Substitutions in a minibinder against a GreA/GreB family elongation factor

The starting design is a 66-residue, four-helix minibinder, modelled against a GreA/GreB family elongation factor from Alphaproteobacteria.

Target: MSRAFVKEDSDAPPPPPLPRTVSDAPNRVTPRGLRLIEEEVARLEQQLAAADEEGRPLIERDLDYWRLRRNTAHVERPPEDASSVAFGTQVDLIRDGKPMTIRIVGEDEADPKTGDIAWTSPLVTAIEELKPGDTTEFEAGGRIQELEIVSVSAVDR

Starting design: GVEEFLEFLEENPIELARLARSEEGRELIELYINYYARKGARSEEEAEENRRIIRELWREFEELFA

The two are predicted to dock like this:
Amino acid sequence: MSRAFVKEDSDAPPPPPLPRTVSDAPNRVTPRGLRLIEEEVARLEQQLAAADEEGRPLIERDLDYWRLRRNTAHVERPPEDASSVAFGTQVDLIRDGKPMTIRIVGEDEADPKTGDIAWTSPLVTAIEELKPGDTTEFEAGGRIQELEIVSVSAVDR
Amino acid sequence: GVEEFLEFLEENPIELARLARSEEGRELIELYINYYARKGARSEEEAEENRRIIRELWREFEELFA
Repeated sequence: MSRAFVKEDSDAPPPPPLPRTVSDAPNRVTPRGLRLIEEEVARLEQQLAAADEEGRPLIERDLDYWRLRRNTAHVERPPEDASSVAFGTQVDLIRDGKPMTIRIVGEDEADPKTGDIAWTSPLVTAIEELKPGDTTEFEAGGRIQELEIVSVSAVDR
Repeated sequence: GVEEFLEFLEENPIELARLARSEEGRELIELYINYYARKGARSEEEAEENRRIIRELWREFEELFA
């Protein structure tokens, strides 16, 4: 029949591709982060060289992003004296009574599986410059959570 | 399904965090949630259970990254 009856096309069609937006924040990266960005550029350049005309526009879009990230990267090594929460540190904390470990890294290095958290995240912003023993309140998901810094160490991966 | 959404989330954390900050981005996130809930589902009941689990995964991600 006609599409006019439709409740129809309520099947979840494929969503649009993720936009590839560029952050307004400074492009701070760890040494590992720069290596990962350079690897992604090299991978995409290889894909582009092998691509047919149909595949090229998406590869080019992604390559433009990663080249920009490589070109704007500012490498920051972990501090030698990791006495406070900062870029390039690993932080053991208690969040609402539950222990967790995070590593503060560049935006492109974020990885929820490993606890690598971008330095621009609200969590990191809430705890930056705190020291072991310090506590703060953190609002997320409409709730206020208590954070306590247990330890800070330098991470060089 | 749920596993595919988790992979999507883990592969695109910063883009999804940035999307969560705007009304337009949150609308797009709803499209992703609905898509992955139905993908591979064999019934409406399975899709709805997938959606519930996916929303919980999204909430946990959003608390840390957005």

The binder's first three helices lie along the target's proline-rich loop, where binder F8, L16 and Y32 gather around target L18. Helix 2 also reaches the target's acidic E107, and helix 4 rests against its R95, P112, I117 and A140. All structures and binding changes here are computed predictions, with no measurement to confirm them. Each mutant is built on and compared with the baseline, the best design so far.

1. How is predicted binding affected by R18N with L31R? In helix 2, binder R18 hydrogen-bonds to the target's T21 backbone, touches S23 and pairs with E107, but lies near the like-charged R69. Binder L31 grazes target P15 and P16. The effect is positive, and this mutant becomes the baseline. N18 keeps only the backbone bond, R31 still grazes the prolines, and binder I14 shifts from target E107 to W66 and D108. Relief of charge repulsion may help, though neither substitution is tested alone.

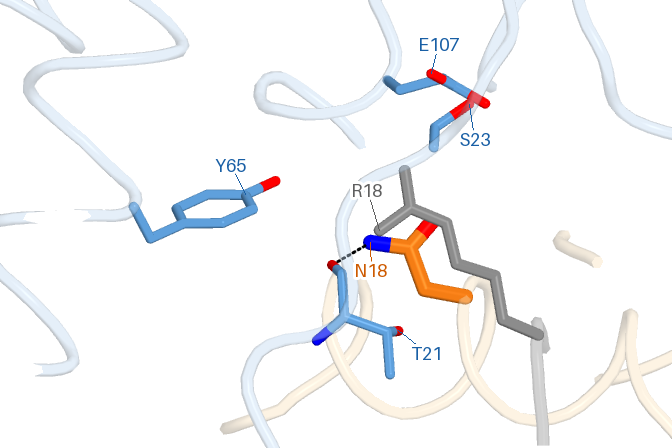
R18N beside target T21, S23, Y65 and E107, with the old side chain gray, the new one orange and target residues blue. Throughout, dashed lines are the polar contacts of just the one model drawn; the text follows the consensus of the predictions, so the two can differ.

2. What would you expect from Y35F with E44Y? Binder Y35, in helix 3, lies against target P14 and P15, while E44 has no lasting contact. Expect weaker binding, likely. F35 touches the same prolines and Y44 stays clear of the target, so the contacts do not explain the decline.

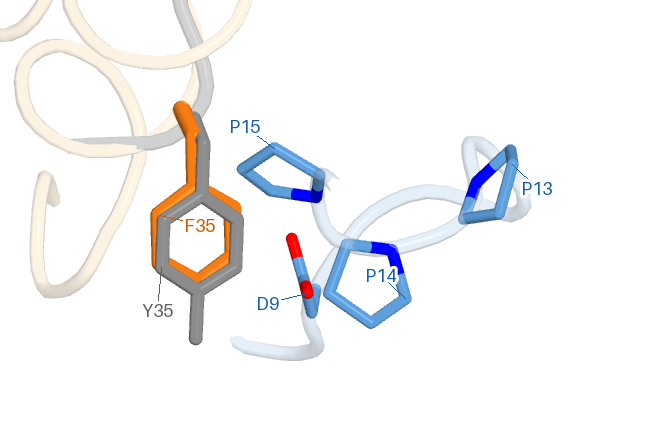
Y35F beside target D9, P13, P14 and P15.

3. Should L9V with R21L be considered a downgrade? Binder L9 only brushes target P112, whereas R21, in helix 2, forms a salt bridge with target E107 and a hydrogen bond with T120. Yes, a large predicted downgrade, and the mutant cannot be placed reliably on the target. Leucine can make neither polar interaction, a plausible cause, though the smaller V9 could also loosen the binder's fold.

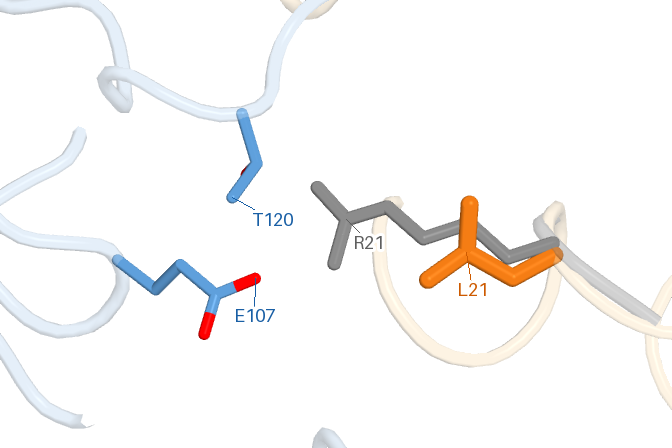
R21L laid onto the earlier design's pose, beside target E107 and T120.

4. Should I expect N12R with F61A to boost binding? Binder N12, in the loop after helix 1, touches target L18, and F61 now barely reaches target P112. No, expect a steep decline, with no trustworthy bound position. Losing a large aromatic ring may undermine the binder's own packing, or arginine may fit the loop poorly.

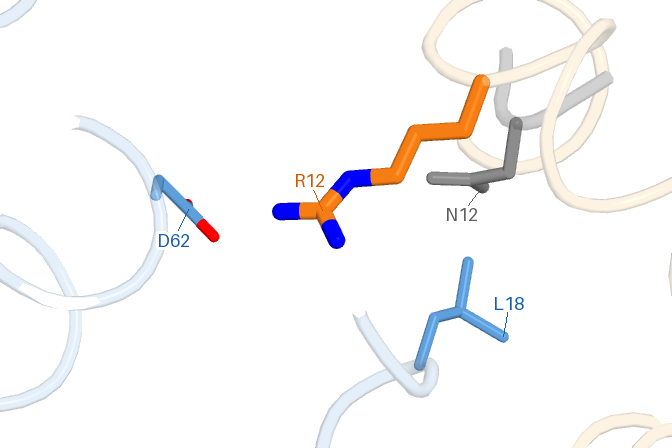
N12R beside target L18 and D62.

5. Is the mutant with I14V and L64I predicted to bind worse than the baseline? Binder I14 contacts target W66 and D108, and L64, in helix 4, contacts target L123. No, it is predicted to bind better, and both substitutions are kept. V14 retains only D108, I64 stays on L123, and binder E63 loses its salt bridge to target R95. The altered shapes may seat better, but the contacts show no clear reason.

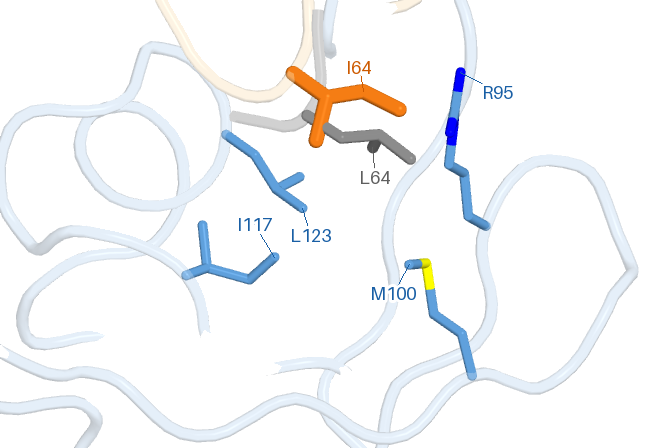
L64I beside target R95, M100, I117 and L123.

6. Assume P13S and E63A are introduced. Is binding predicted to drop? Binder P13 rests on target P112, while E63 touches target A140 and hydrogen-bonds to the G141 backbone. No, it is predicted to stay level, so the baseline stands. S13 and A63 keep the packing. The G141 bond goes, perhaps offset by a new salt bridge between binder E60 and target R95.

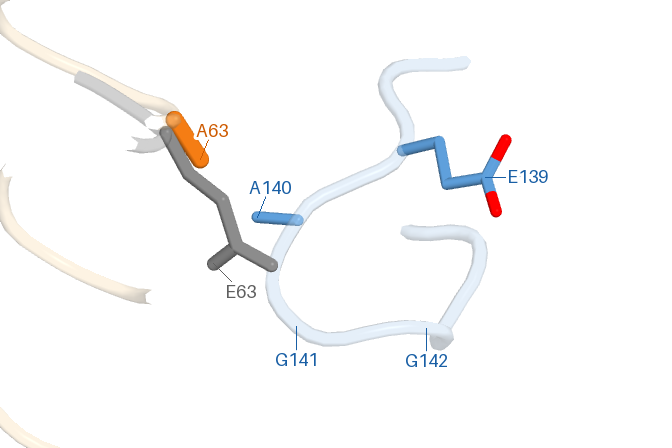
E63A beside target E139, A140, G141 and G142.

7. How is predicted binding affected by E10Q with E15K? Binder E10 touches target K113, and E15, in helix 2, lies against target L18 and R20, pairing with the latter's charge. It isn't, really, and neither substitution is kept. Both new residues preserve the packing, although K15 puts positive charge near target R20 and R61. This suggests the salt bridge at position 15 is dispensable.

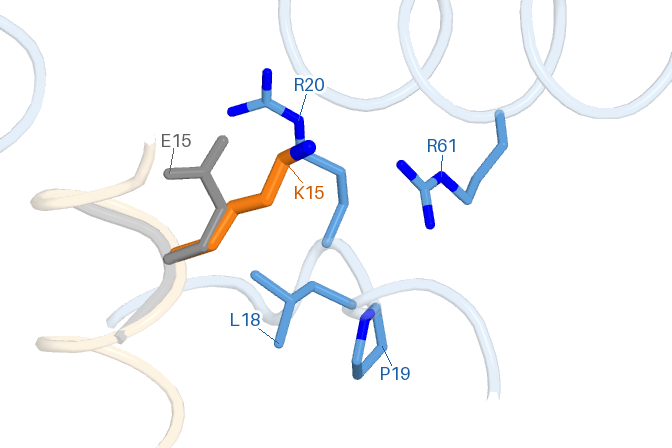
E15K beside target L18, P19, R20 and R61.

8. What would you expect from E10P with R31M? Binder E10 meets target K113 from the end of helix 1, and R31 skims target P15 and P16. Expect much weaker binding, likely. M31 sits more closely on the prolines and the binder's new P10 still touches K113, but binder R21 loses its salt bridge to target E107. Proline lacks a backbone hydrogen-bond donor and may distort helix 1, shifting the neighboring helix.

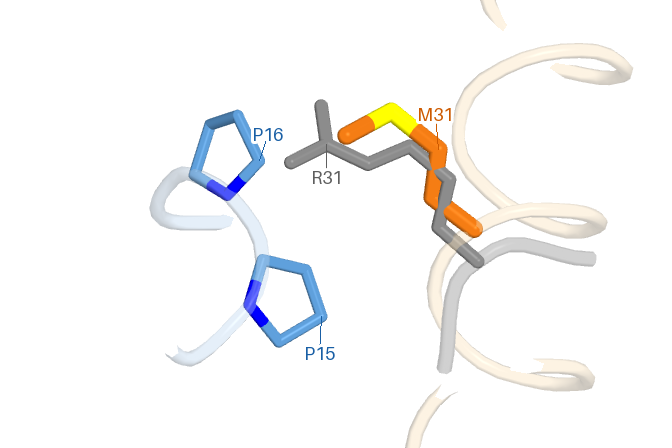
R31M beside target P15 and P16.

9. Is V14I with Y32L a downgrade from the baseline? Binder V14 touches target D108. Binder Y32, in helix 3, covers target P15 and L18 and hydrogen-bonds to the P16 and L18 backbone. Yes, a severe one by prediction. I14 keeps D108, but L32 scarcely reaches L18 and makes no hydrogen bonds. The missing ring is the likelier cause, since flat aromatic faces suit prolines, though undoing the earlier I14V may contribute.

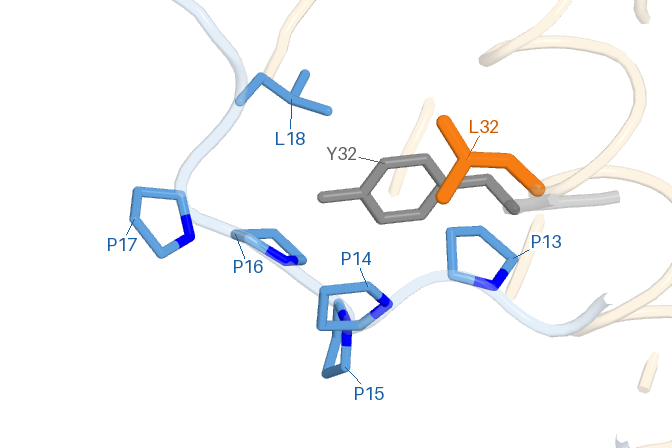
Y32L beside target P13 through L18.

10. Should I expect E15Q with E63A to boost binding? Binder E15 pairs with target R20 and touches L18, while binder E63 contacts target A140 and the G141 backbone. Yes, a boost is likely, and this mutant becomes the baseline. Q15 trades the salt bridge for a hydrogen bond to the target's L18 backbone, which its amide can donate. A63 nestles against target F138 and A140 and bonds backbone to backbone with L123. Binder E60 pairs with target R95, and binder R38 reaches target D9. Since E63A brought no gain alongside P13S, Q15 or the combination may be responsible.

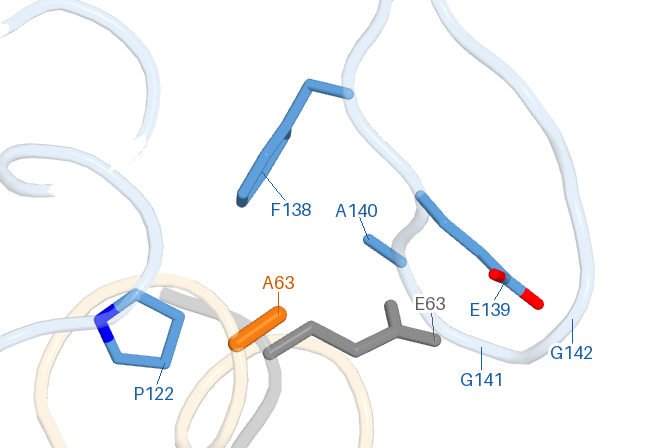
E63A beside target P122, F138, E139, A140, G141 and G142.

11. Is the mutant with E60R and I64N predicted to bind worse? Binder E60 pairs with target R95, while I64 now sits among target R95, M100 and I117 and makes a backbone hydrogen bond with S121. Yes, it comes out worse. R60 finds no stable partner, and N64 keeps the S121 bond but exchanges its packing for a hydrogen bond to R95. Reversing the charge near an arginine and losing nonpolar contact could each be costly.

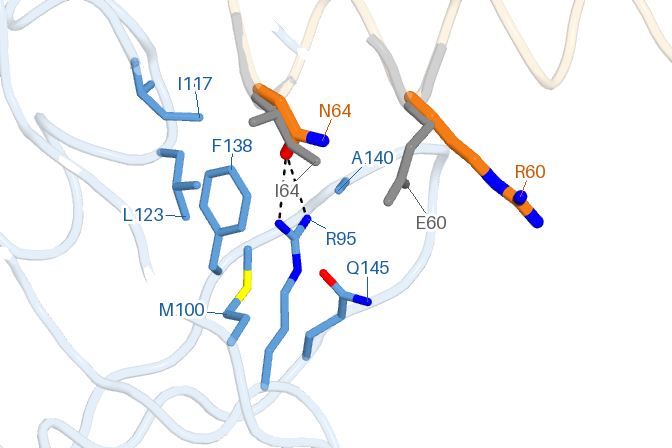
I64N and E60R beside target R95, M100, I117, L123, F138 and A140.

12. Assume F8I and F65G are introduced. Is binding predicted to drop? Binder F8 leans on target L18, and F65, at the end of helix 4, covers target P112 and I117. Yes, it is predicted to drop sharply. I8 hardly reaches L18, and G65 only brushes target A118, S121 and P122. Removing both rings probably leaves separate hydrophobic patches poorly covered.

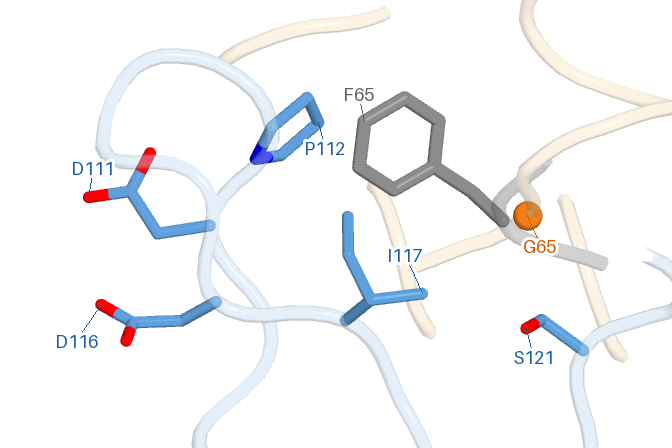
F65G beside target D111, P112, D116, I117 and S121.

13. How is predicted binding affected by E10P with Y32F? Binder E10 touches target K113, and Y32 lies on target P15 and L18 while hydrogen-bonding to the P16 backbone. Negatively, by a wide margin. The packing survives at both positions, but F32 cannot make the hydrogen bond, and binder Q15 loses its bond to target L18. Both mutants containing E10P fare badly, which casts suspicion on the proline.

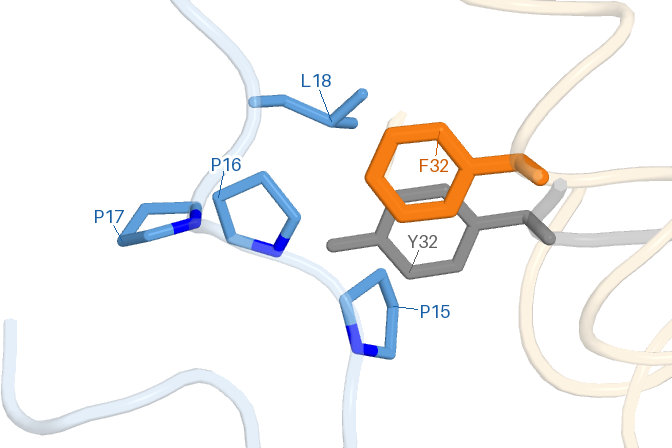
Y32F beside target P15, P16, P17 and L18.

14. What would you expect from Y35I with R59N? Binder Y35 spans target P14 and P15, and R59 just grazes target G141. Expect roughly unchanged binding, so the baseline stays. I35 holds only P15 and N59 remains peripheral, while binder Y32 gains contact with target P16 and a bond to the P17 backbone. Those gains may compensate, and position 35 apparently can do without a ring.

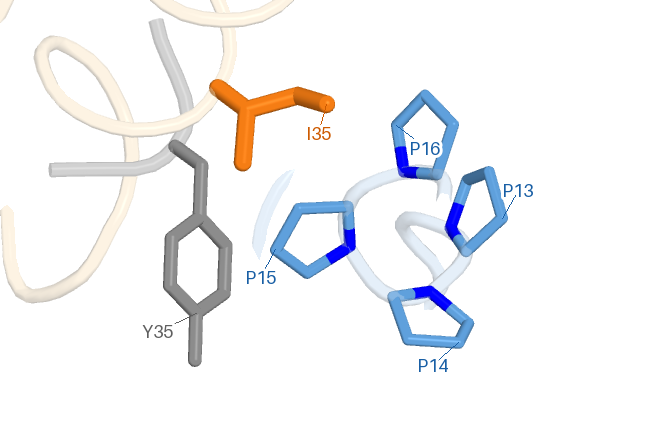
Y35I beside target P13, P14, P15 and P16.

15. Should R21Y with F65M be considered a downgrade? Binder R21 pairs with target E107, and F65 rests on target P112 and I117. Yes, a large predicted downgrade. Y21 loses the salt bridge and merely skims target T120, while M65 slides off I117 to lie on A110 and P112. Either loss could matter, and the result echoes the earlier mutants lacking R21 or F65.

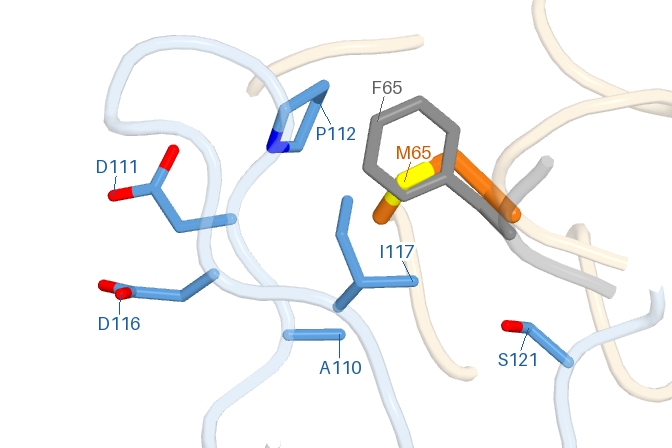
F65M beside target A110, D111, P112, D116, I117 and S121.

16. Should I expect R38D with I64R to boost binding? Binder R38, in helix 3, touches target D9, and I64 fits against target R95, M100 and I117. No, expect a major decline, with no dependable placement on the target. On the baseline's pose, each substitution would face a like charge, binder D38 near target D9 and binder R64 near target R95, so repulsion is a reasonable guess.

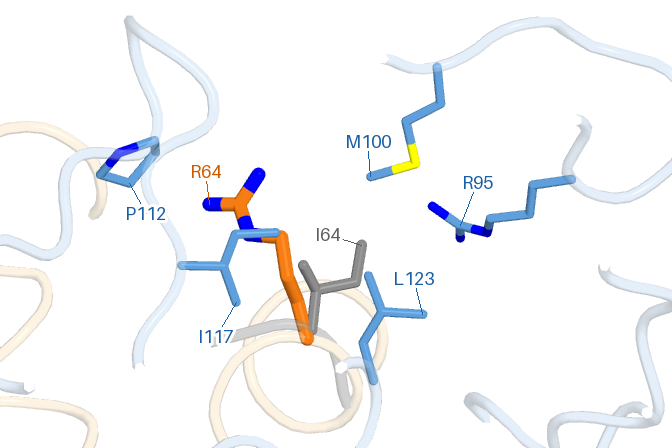
I64R laid onto the earlier design's pose, beside target R95, M100, P112, I117 and L123.

17. Is the mutant with Q15M and F65Y predicted to bind worse? Binder Q15 touches target L18 and R20 and bonds to the L18 backbone, while F65 covers target P112 and I117. Yes, it comes out worse. Both positions keep their packing, but M15 cannot donate the hydrogen bond, and Y65 on the binder brings a hydroxyl to a nonpolar patch. Either might account for the drop.

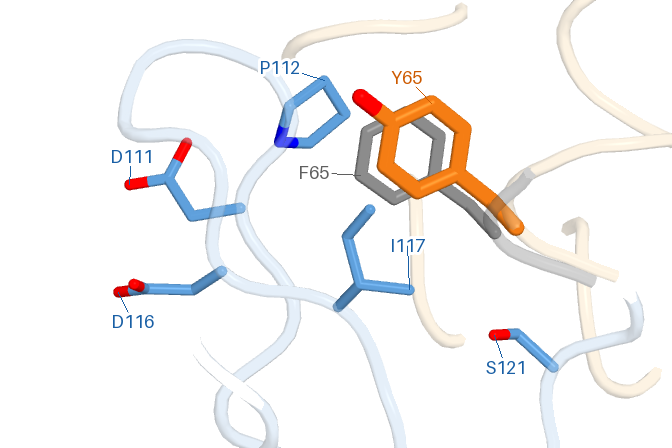
F65Y beside target D111, P112, D116, I117 and S121.

18. Assume Y32F and I64T are introduced. Is binding predicted to drop? Binder Y32 contacts target P15, L18 and the P16 backbone, and I64 contacts target R95, M100, I117 and S121. No, it is predicted to stay level, and the baseline is retained. F32 keeps the ring's packing without the hydrogen bond. T64 gives up its packing but bonds to R95 and still to S121, much as N64 did. This points to E10P and E60R as the likelier culprits in mutants 13 and 11.

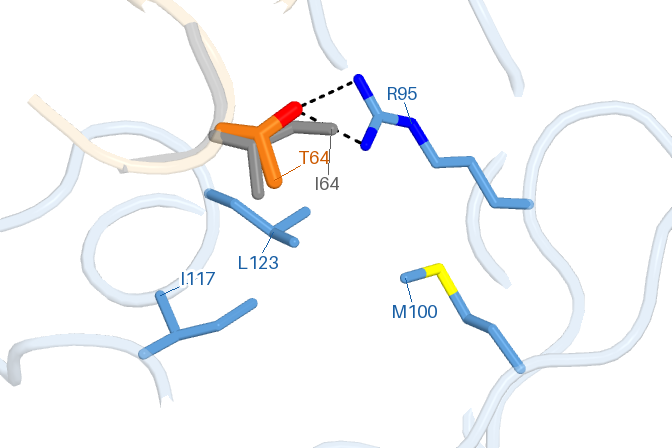
I64T beside target R95, M100, I117 and L123.

19. How is predicted binding affected by L16F with L19K? In helix 2, binder L16 touches target L18, and binder L19 touches target P19. Negatively. F16 stays on L18, and K19 adds contact with L18 and hydrogen bonds to target T21 and the P19 backbone. However, binder Q15 and A63 lose their bonds to the target's L18 and L123 backbones. The larger residues may nudge the whole binder out of its fit.

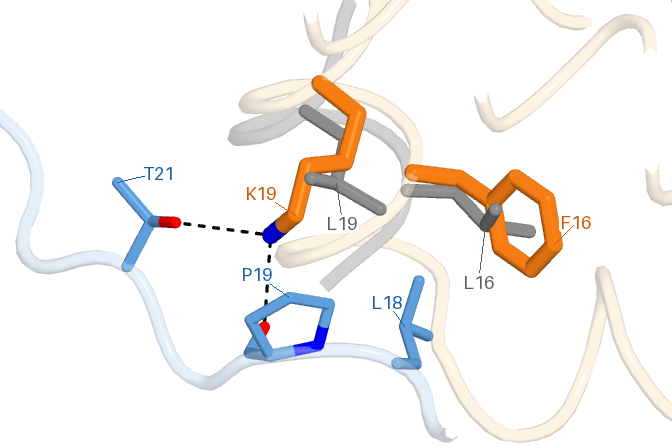
L19K and L16F beside target L18, P19 and T21.

The best design overall is mutant 10, which carries I14V, E15Q, R18N, L31R, E63A and L64I. It has a confidently modelled interface and is predicted to bind far better than the start.

Final design: GVEEFLEFLEENPVQLANLARSEEGRELIERYINYYARKGARSEEEAEENRRIIRELWREFEAIFA

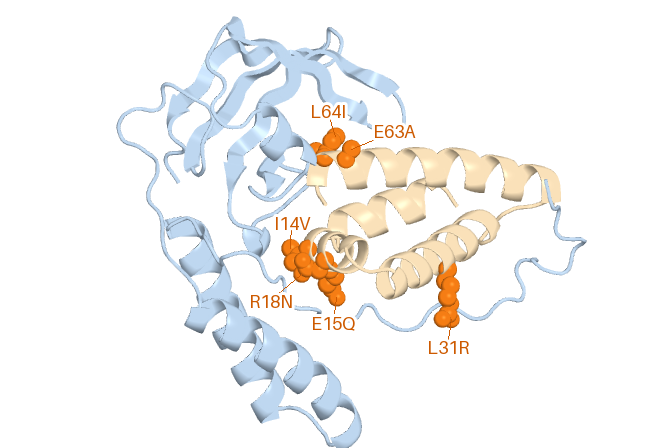
The final complex, with the target pale blue, the binder pale orange and side chains that differ from the start as orange spheres.

Because substitutions came in pairs, the preferences at single positions are inferences. Along the target's proline-rich loop and L18, the predictions favor nonpolar cover from binder F8, L16 and L19, and an aromatic ring at 32, whose hydroxyl seems optional. Position 35 appears to tolerate isoleucine. Neutral amides at binder 15 and 18 suit the exposed backbone of target L18 and T21.

Elsewhere, the predictions favor binder R21 opposite target E107, a compact valine at 14 by target D108, and E60 opposite target R95. Helix 4 does best with a small alanine at 63 against target F138 and A140, isoleucine or threonine at 64, and phenylalanine at 65 over target P112 and I117.

The predictions argue against proline at binder position 10, removing the rings at 8, 32, 61 or 65, giving up R21, and placing like charges opposite target R95 or D9. Added contacts are not enough if they displace those that already seat the binder.